# Mutations at a nanobody interface with a RelE/StbE toxin

The site on this bacterial RelE/StbE-family mRNA interferase, a type II toxin-antitoxin system toxin, mixes nonpolar side chains with basic and acidic ones. A binder must cover the nonpolar surface without stranding the charges around it. All structures and binding changes described here are computational predictions, with no experimental confirmation.

Target sequence: MERYSLEFTKSVRKDLKKIGKRDASRILKAIDRLEANPCPASCKKLTDRELYRIRVGNYRVVYEIFDRRLVIMIVKVGDRRDVYR

Starting nanobody: QVQLVESGGGVVQTGDSLMLSCTVSGHTSGIKTMGWFRQTPRKQREFVAAITLIIDSTIYGNSVKGRFTVSRDNAKNMVYLRMNSLKPEDTAVYFCAVSTLNIMDDPSEETFNYWGQGTQVTVSS

Backbone model:
């Protein structure tokens, strides 16, 4: 039973298109699982607001949780060296 | 709660092209992948093609790669299957299907949540 809906920023859509198909598949599978479990064991809350991060191989997915709206906004996806901007 | 209606099936000759359409309506906000399966005589349902809505990534069954193209129209909630170079072996009932998951590899019948009624495609010699 899914409780959250997913939303993606325009920049994340563009970035996902540039990532190779195998990695994009792994990333999207991990993102799909957030709908049922917004903070899986691997998630980490980032300290400056309601932002969270999960790891998918060398990639990081940064998202914001809006509990009252039941929305997860995917705000950044990228290589671990590039995602924290 | 989600309705799928296929159209475009029919009888064609070997080598012809045909385009199938599927209109997806109802509660569509959770749909992430749209695609096509087919059921041939004496065989179980076979994956044909699918496209993800987030990035338009496509995947094709081995028997149709290079001949079939899946595409979609965002504004109309439609998915299409353009079939070129048709062979008698392509004769089947073609089903439109959609999933609440982003499917970019290893598609299976059980990962698709909603199904159309099917449209017959018959390819004669």
């Amino acid at each position: 039973m899914e409780r959250y809906s997913l939303e993606f920023t325009k920049s994340v859509r563009k970035d996902l298109k540039k990532i190779g198909k195998r990695d994009a598949s792994r990333i999207l599978k991990a993102i799909d699982r957030l709908e049922a479990n917004p903070c899986p064991a691997s998630c980490k809350k980032l300290t400056d607001r309601e932002l969270y991060r999960i790891r998918v191989g060398n990639y990081r997915v940064v998202y914001e949780i809006f509990d009252r709206r039941l929305v997860i906004m995917i705000v950044k996806v990228g290589d671990r060296r590039d995602v924290y901007r | 709660q989600v309705q799928l209606v296929e159209s475009g099936g029919g009888v064609v000759q070997t080598g012809d092209s045909l385009m199938l359409s599927c209109t997806v309506s109802g509660h569509t906000s959770g749909i992430k992948t749209m695609g096509w399966f087919r059921q041939t005589p004496r065989k179980q349902r076979e994956f044909v093609a699918a496209i993800t809505l987030i990035i338009d990534s496509t995947i094709y069954g081995n028997s149709v790669k290079g001949r079939f193209t899946v595409s979609r129209d965002n504004a109309k909630n439609m998915v299409y299957l353009r079939m070129n170079s048709l062979k008698p072996e392509d004769t089947a009932v073609y089903f439109c299907a959609v999933s609440t998951l982003n499917i970019m590899d290893d598609p299976s019948e059980e990962t698709f949540n909603y199904w159309g009624q099917g449209t017959q495609v018959t390819v004669s010699s």

Numbering is sequential along each chain, rather than by an antibody scheme. The target presents Leu6 and Phe8 on a strand, and helical residues from Arg13 to Glu35. Each candidate is compared with the baseline, the best design so far, and its mutations are discarded unless stated otherwise.

## 1. N102Q and T111Y

In the nanobody's CDR3, Asn102 lies against target Leu28 and Asp32 and hydrogen-bonds to the latter, while Thr111 has no stable contact. With N102Q and T111Y, predicted binding gets much worse. No reliable binding mode emerges. The longer glutamine may misplace its amide, but either mutation could be responsible.

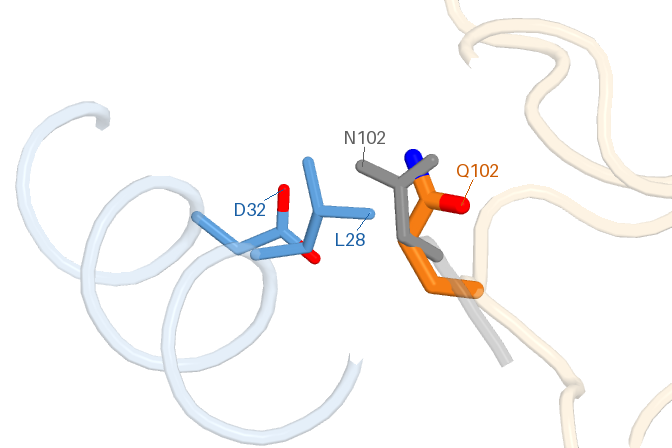
N102Q near target Leu28 and Asp32, with the old side chain gray, the new one orange and target residues blue. These views use one predicted model apiece and draw its polar contacts as dashes; a bond that most other predictions lack is treated as absent in the text.

## 2. T58I

Binder Thr58, in CDR2, forms a backbone hydrogen bond to target Lys21. If T58I is made, predicted binding is comparable. Isoleucine keeps the bond, which apparently does not need threonine's hydroxyl.

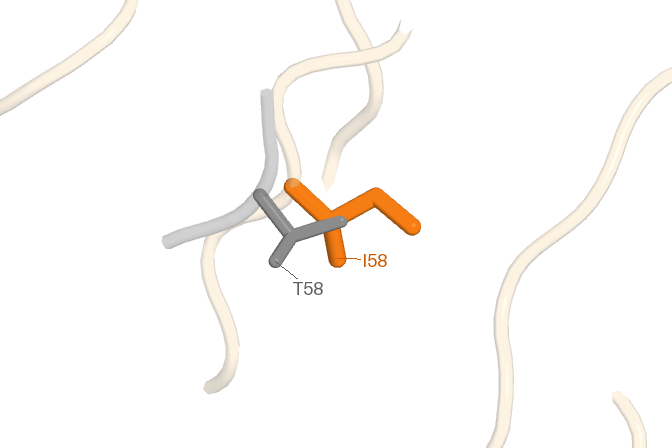
T58I, with no target residue close enough to draw.

## 3. L101K and M104E

In CDR3, Leu101 touches target Asp32, and Met104 rests on target Lys21, Ala24 and Ser25. Together, L101K and M104E seem to hurt modelled binding badly. The complex cannot be placed with confidence. Although opposite charges lie nearby, stripping water from the new charged groups may cost more than pairing returns.

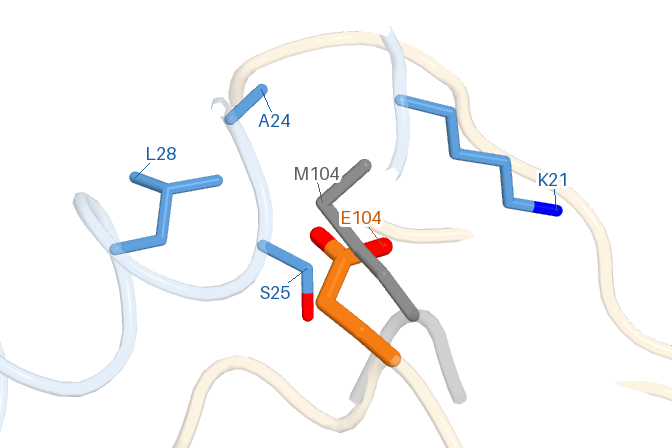
M104E with target Lys21, Ala24, Ser25 and Leu28.

## 4. I54W, I59L and L101I

Ile54 in CDR2 contacts target Phe8, Arg13 and Leu28, with a backbone hydrogen bond to Arg13. Binder Ile59 grazes target Lys21, and Leu101 meets target Asp32. The computed effect of I54W, I59L and L101I is unfavorable for binding.

Trp54 keeps the backbone bond and spreads across target Leu6, Phe8, Leu28, Ile31, Asp32 and Glu35, while Leu59 remains peripheral. However, binder Ile101 disengages and Asn102 loses its hold on Asp32. The indole may gain surface at CDR3's expense, though L101I could also contribute.

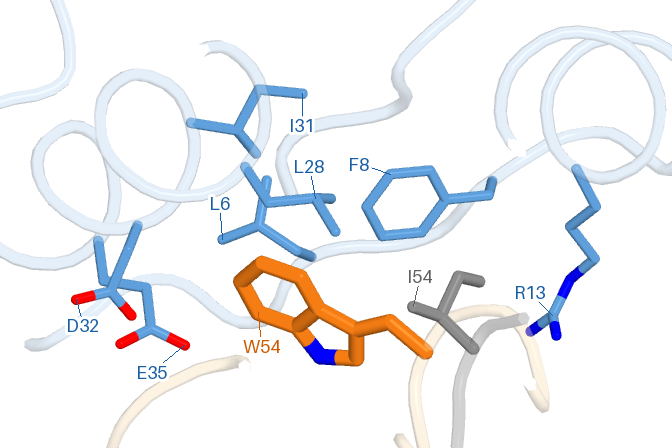
I54W with target Leu6, Phe8, Arg13, Leu28, Ile31, Asp32 and Glu35.

## 5. I55E

CDR2 Ile55 sits against target Leu16 and Lys17. Predicted affinity following I55E turns out far lower, and no dependable docking is found. A carboxylate is probably a poor cover for Leu16, even with a lysine alongside.

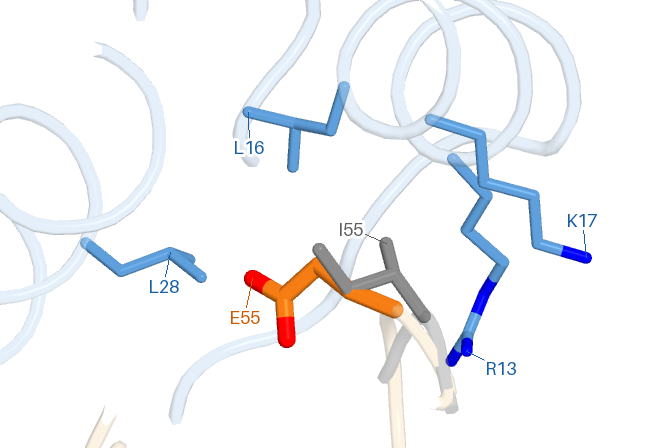
I55E, overlaid on the earlier design's pose, with target Arg13, Leu16, Lys17 and Leu28.

## 6. I54F

Here only binder Ile54, which covers target Phe8, Arg13 and Leu28, is mutated. For I54F, modelled binding gets much worse, and the binding mode is uncertain. A flat, rigid ring may fit poorly here. Size alone is an incomplete explanation, since the larger tryptophan still docks in candidate 4.

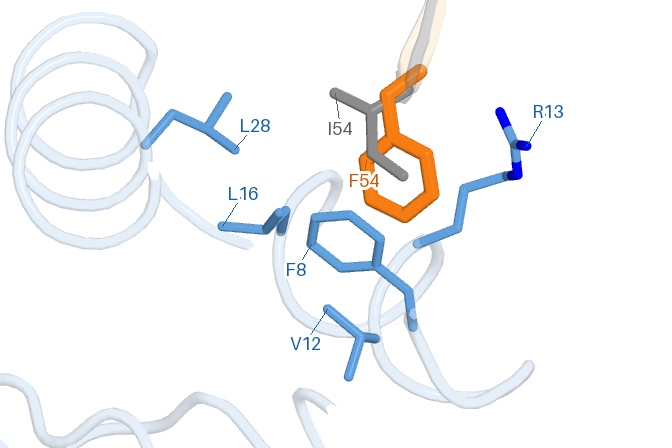
I54F with target Phe8, Val12, Arg13, Leu16 and Leu28.

## 7. K32Y, I59F and M104Y

Lys32 in CDR1 forms salt bridges with target Asp32 and Glu35. Binder Ile59 brushes target Lys21, and Met104 lies along target Lys21, Ala24 and Ser25. If K32Y, I59F and M104Y are made, binding is expected to be far poorer. No convincing complex forms. Losing the positive charge and adding bulky rings are both plausible causes.

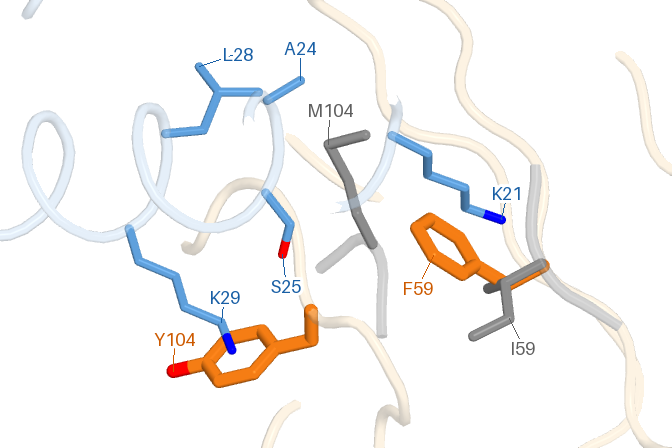
M104Y and I59F, overlaid on the earlier design's pose, with target Lys21, Ala24, Ser25, Leu28 and Lys29.

## 8. I54L, I55V and N102F

Binder Ile54 contacts target Phe8, Arg13 and Leu28, Ile55 covers Leu16 and Lys17, and Asn102 engages Leu28 and Asp32. The combination of I54L, I55V and N102F seems to help predicted binding and becomes the baseline.

Leu54 now touches target Phe8, Arg13 and Leu16, without the backbone bond, and Val55 retains only Leu16. Phe102 gives up asparagine's side-chain hydrogen bond, but keeps the backbone bond to Asp32 and lies against Phe8, Leu28 and Asp32. Binder Met104 leaves target Lys21. Sharing target Phe8 between the two loops may build a better hydrophobic core, although no mutation can be credited individually.

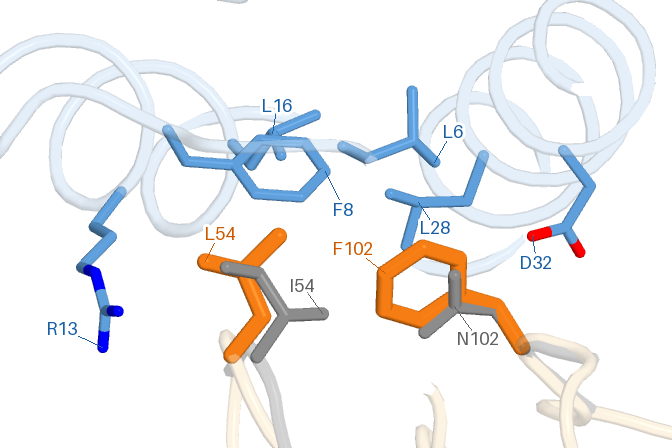
I54L and N102F with target Leu6, Phe8, Arg13, Leu16, Leu28 and Asp32.

## 9. M104W and D105L

In CDR3, Met104 touches target Ala24 and Ser25, and Asp105 pairs with target Lys29. The computed effect of M104W and D105L is strongly unfavorable for binding.

Trp104 covers target Lys21, Ala24, Ser25 and Leu28, while Leu105 exchanges the salt bridge for contact with Lys21, Arg22 and Ser25. In CDR2, Leu54 gains a backbone bond to target Arg13, and Val55 shifts from Leu16 to Lys17. The added bulk may displace the nanobody, but the contacts do not establish the cause.

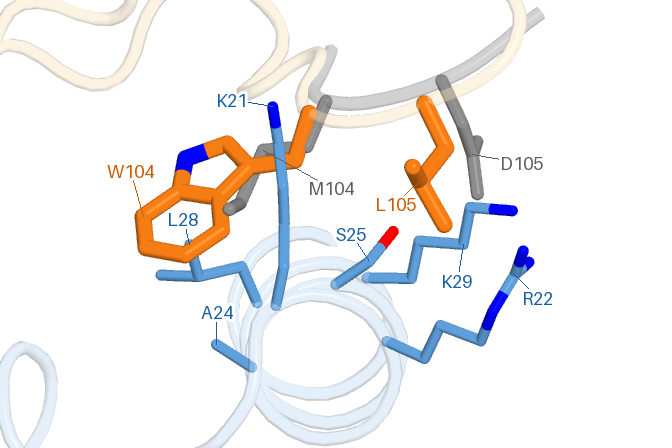
M104W and D105L with target Lys21, Arg22, Ala24, Ser25, Leu28 and Lys29.

## 10. L54E and V55W

Binder Leu54 rests on target Phe8, Arg13 and Leu16, and Val55 also touches Leu16. Predicted affinity following L54E and V55W turns out far lower, with no trustworthy placement. Glutamate may bury a charge beside Phe8, and tryptophan may overfill the adjacent space.

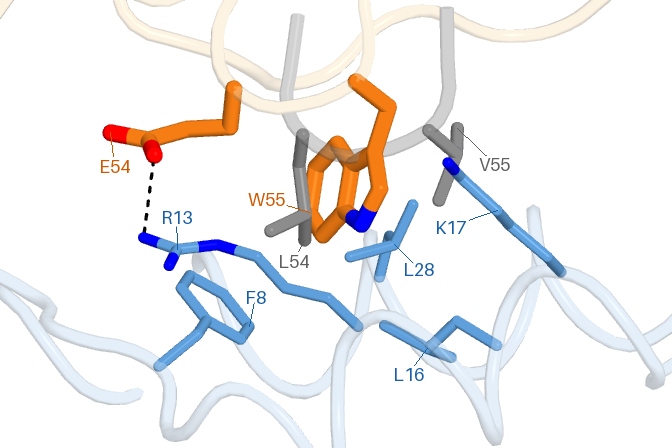
V55W and L54E with target Phe8, Arg13, Leu16, Lys17 and Leu28.

## 11. F102N and M104Y

Binder Phe102 engages target Phe8, Leu28 and Asp32, and Met104 meets Ala24 and Ser25. With F102N and M104Y, modelled binding gets much worse, and the docking is unresolved. Asparagine removes the ring from the core, but the starting design accommodates it. Suspicion therefore also falls on Tyr104, shared with candidate 7.

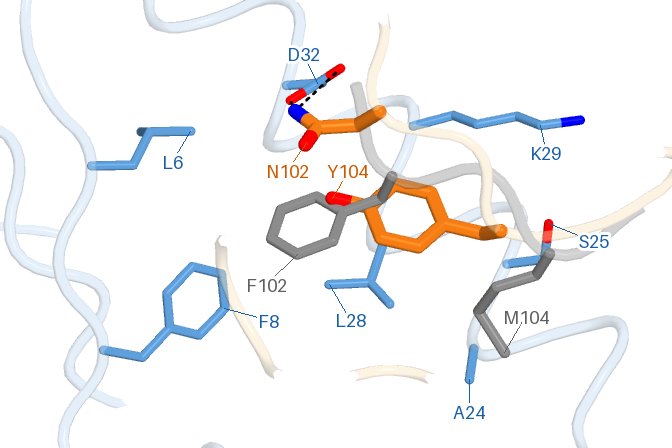
M104Y and F102N with target Leu6, Phe8, Ala24, Ser25, Leu28, Lys29 and Asp32.

## 12. L54T

Binder Leu54 spans target Phe8, Arg13 and Leu16. If L54T is made, binding is expected to be far poorer. Thr54 reaches only Phe8, and binder Val55 picks up target Lys17 and Leu28 without making up the loss. Threonine is probably too short and polar to fill the space.

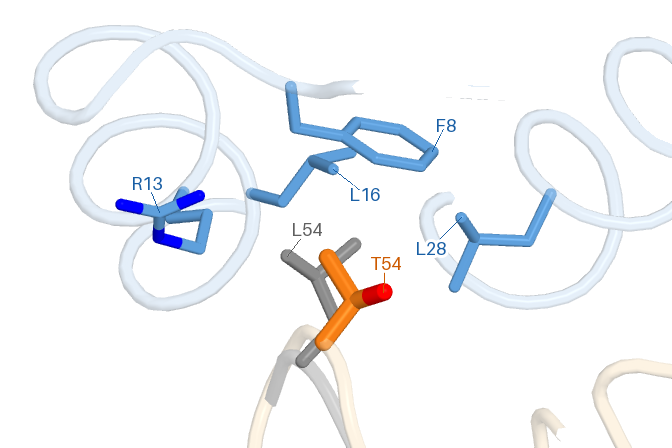
L54T with target Phe8, Arg13, Leu16 and Leu28.

## 13. T52V

Thr52 in CDR2 makes no persistent target contact. T52V seems to help predicted binding and joins the baseline. Val52 also stays off the target, but binder Val55 gains target Lys17, and Met104 gains target Leu28. Replacing a hydroxyl with a methyl may settle the loops through packing within the nanobody.

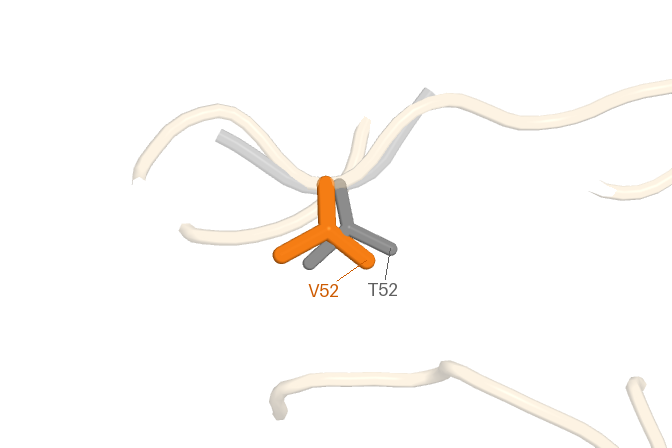
T52V, with no target residue near enough to show.

## 14. V52T, L54I and T111G

Binder Leu54 now contacts target Phe8 and Arg13, while Val52 and Thr111 have no lasting contact. The computed effect of V52T, L54I and T111G is strongly unfavorable for binding.

Ile54 keeps the same partners, and Thr52 and Gly111 remain off the target. Binder Val55 trades target Lys17 for Leu28, Met104 loses Leu28, and Asp105 loses a hydrogen bond to target Ser25. Undoing T52V probably contributes, and isoleucine's branching or glycine's flexibility may add to the cost.

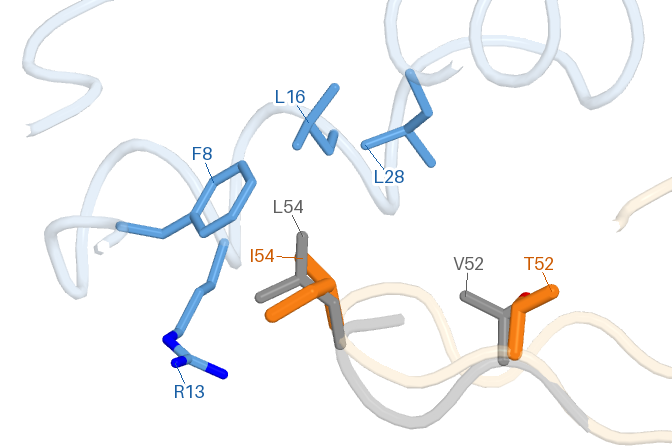
L54I and V52T with target Phe8, Arg13, Leu16 and Leu28.

## 15. E109D

Glu109 in CDR3 has no regular partner on the target. Predicted affinity following E109D turns out essentially unchanged. Asp109 likewise makes no stable contact, so shortening this acid probably matters little.

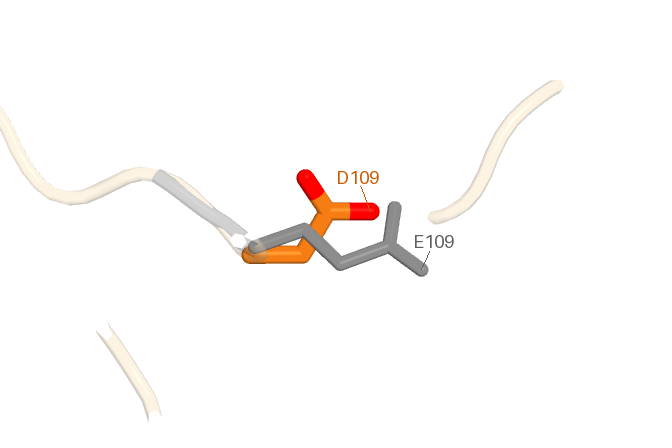
E109D, with no target residue within drawing distance.

## 16. L54Q and T100I

Binder Leu54 lies on target Phe8 and Arg13, and CDR3 Thr100 skims target Asp32 and Glu35. For L54Q and T100I, modelled binding gets much worse, with no credible complex. A polar amide at 54 plausibly shares threonine's drawback, although an isoleucine beside the target's acids may also hurt.

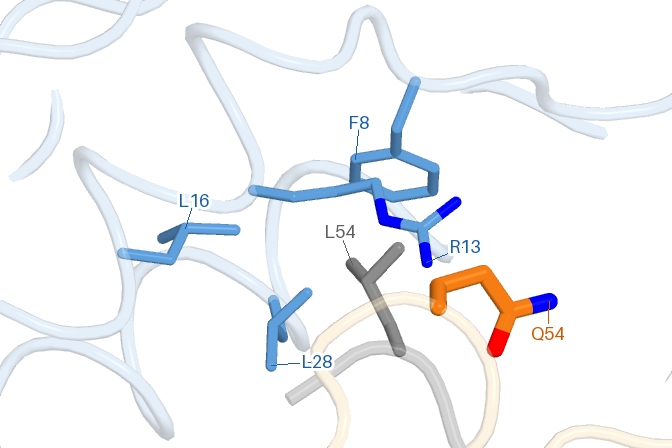
L54Q with target Phe8, Arg13, Leu16 and Leu28.

## 17. D105L and E109D

Binder Asp105 hydrogen-bonds to target Ser25 and forms a salt bridge with Lys29, while Glu109 stays clear of the target. If D105L and E109D are made, binding is expected to be better, and both are retained.

Leu105 lies against target Lys21 and Ser25, and Asp109 remains unengaged. Because E109D alone is neutral, D105L probably supplies the gain, perhaps because covering lysine's hydrocarbon stem outweighs exposed polar interactions. This also implicates Trp104 in candidate 9, although that baseline lacks Val52.

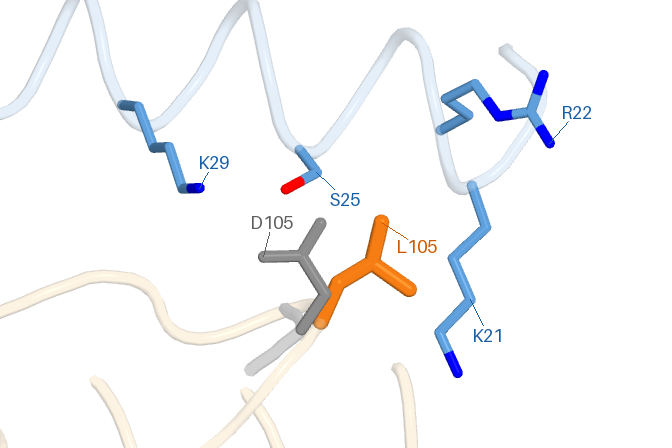
D105L with target Lys21, Arg22, Ser25 and Lys29.

## What the target favors

Candidate 17 is the best design overall, carrying T52V, I54L, I55V, N102F, D105L and E109D. Its interface is modelled with confidence, and its predicted binding is far better than that of the starting nanobody.

Final sequence: QVQLVESGGGVVQTGDSLMLSCTVSGHTSGIKTMGWFRQTPRKQREFVAAIVLLVDSTIYGNSVKGRFTVSRDNAKNMVYLRMNSLKPEDTAVYFCAVSTLFIMLDPSDETFNYWGQGTQVTVSS

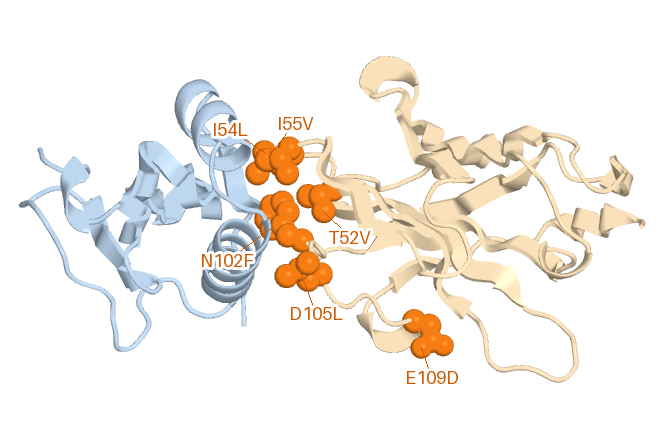
The final complex, with the target pale blue, the binder pale orange and side chains that differ from the start as orange spheres.

The predictions favor a hydrophobic center in which binder Leu54 and Phe102 share target Phe8, with Phe102 also covering Leu28. A small aliphatic residue at binder position 55 suits target Leu16 and Lys17, and valine at 52 appears to help indirectly. Along the target helix, flexible methionine at 104 and leucine at 105 cover Lys21, Ser25 and Leu28 between them.

Around this center, the favored design keeps binder Lys32 paired with target Asp32 and Glu35, Leu101 against Asp32, and backbone hydrogen bonds from positions 58 and 102 to target Lys21 and Asp32, respectively. Positions 58 and 109 tolerate the substitutions tried.

The predictions argue against polar or aromatic residues at binder position 54, acid or bulk at 55, and charge or rings at 104. Of these, only I54F, L54T and I55E are tested alone, so the other warnings are less certain.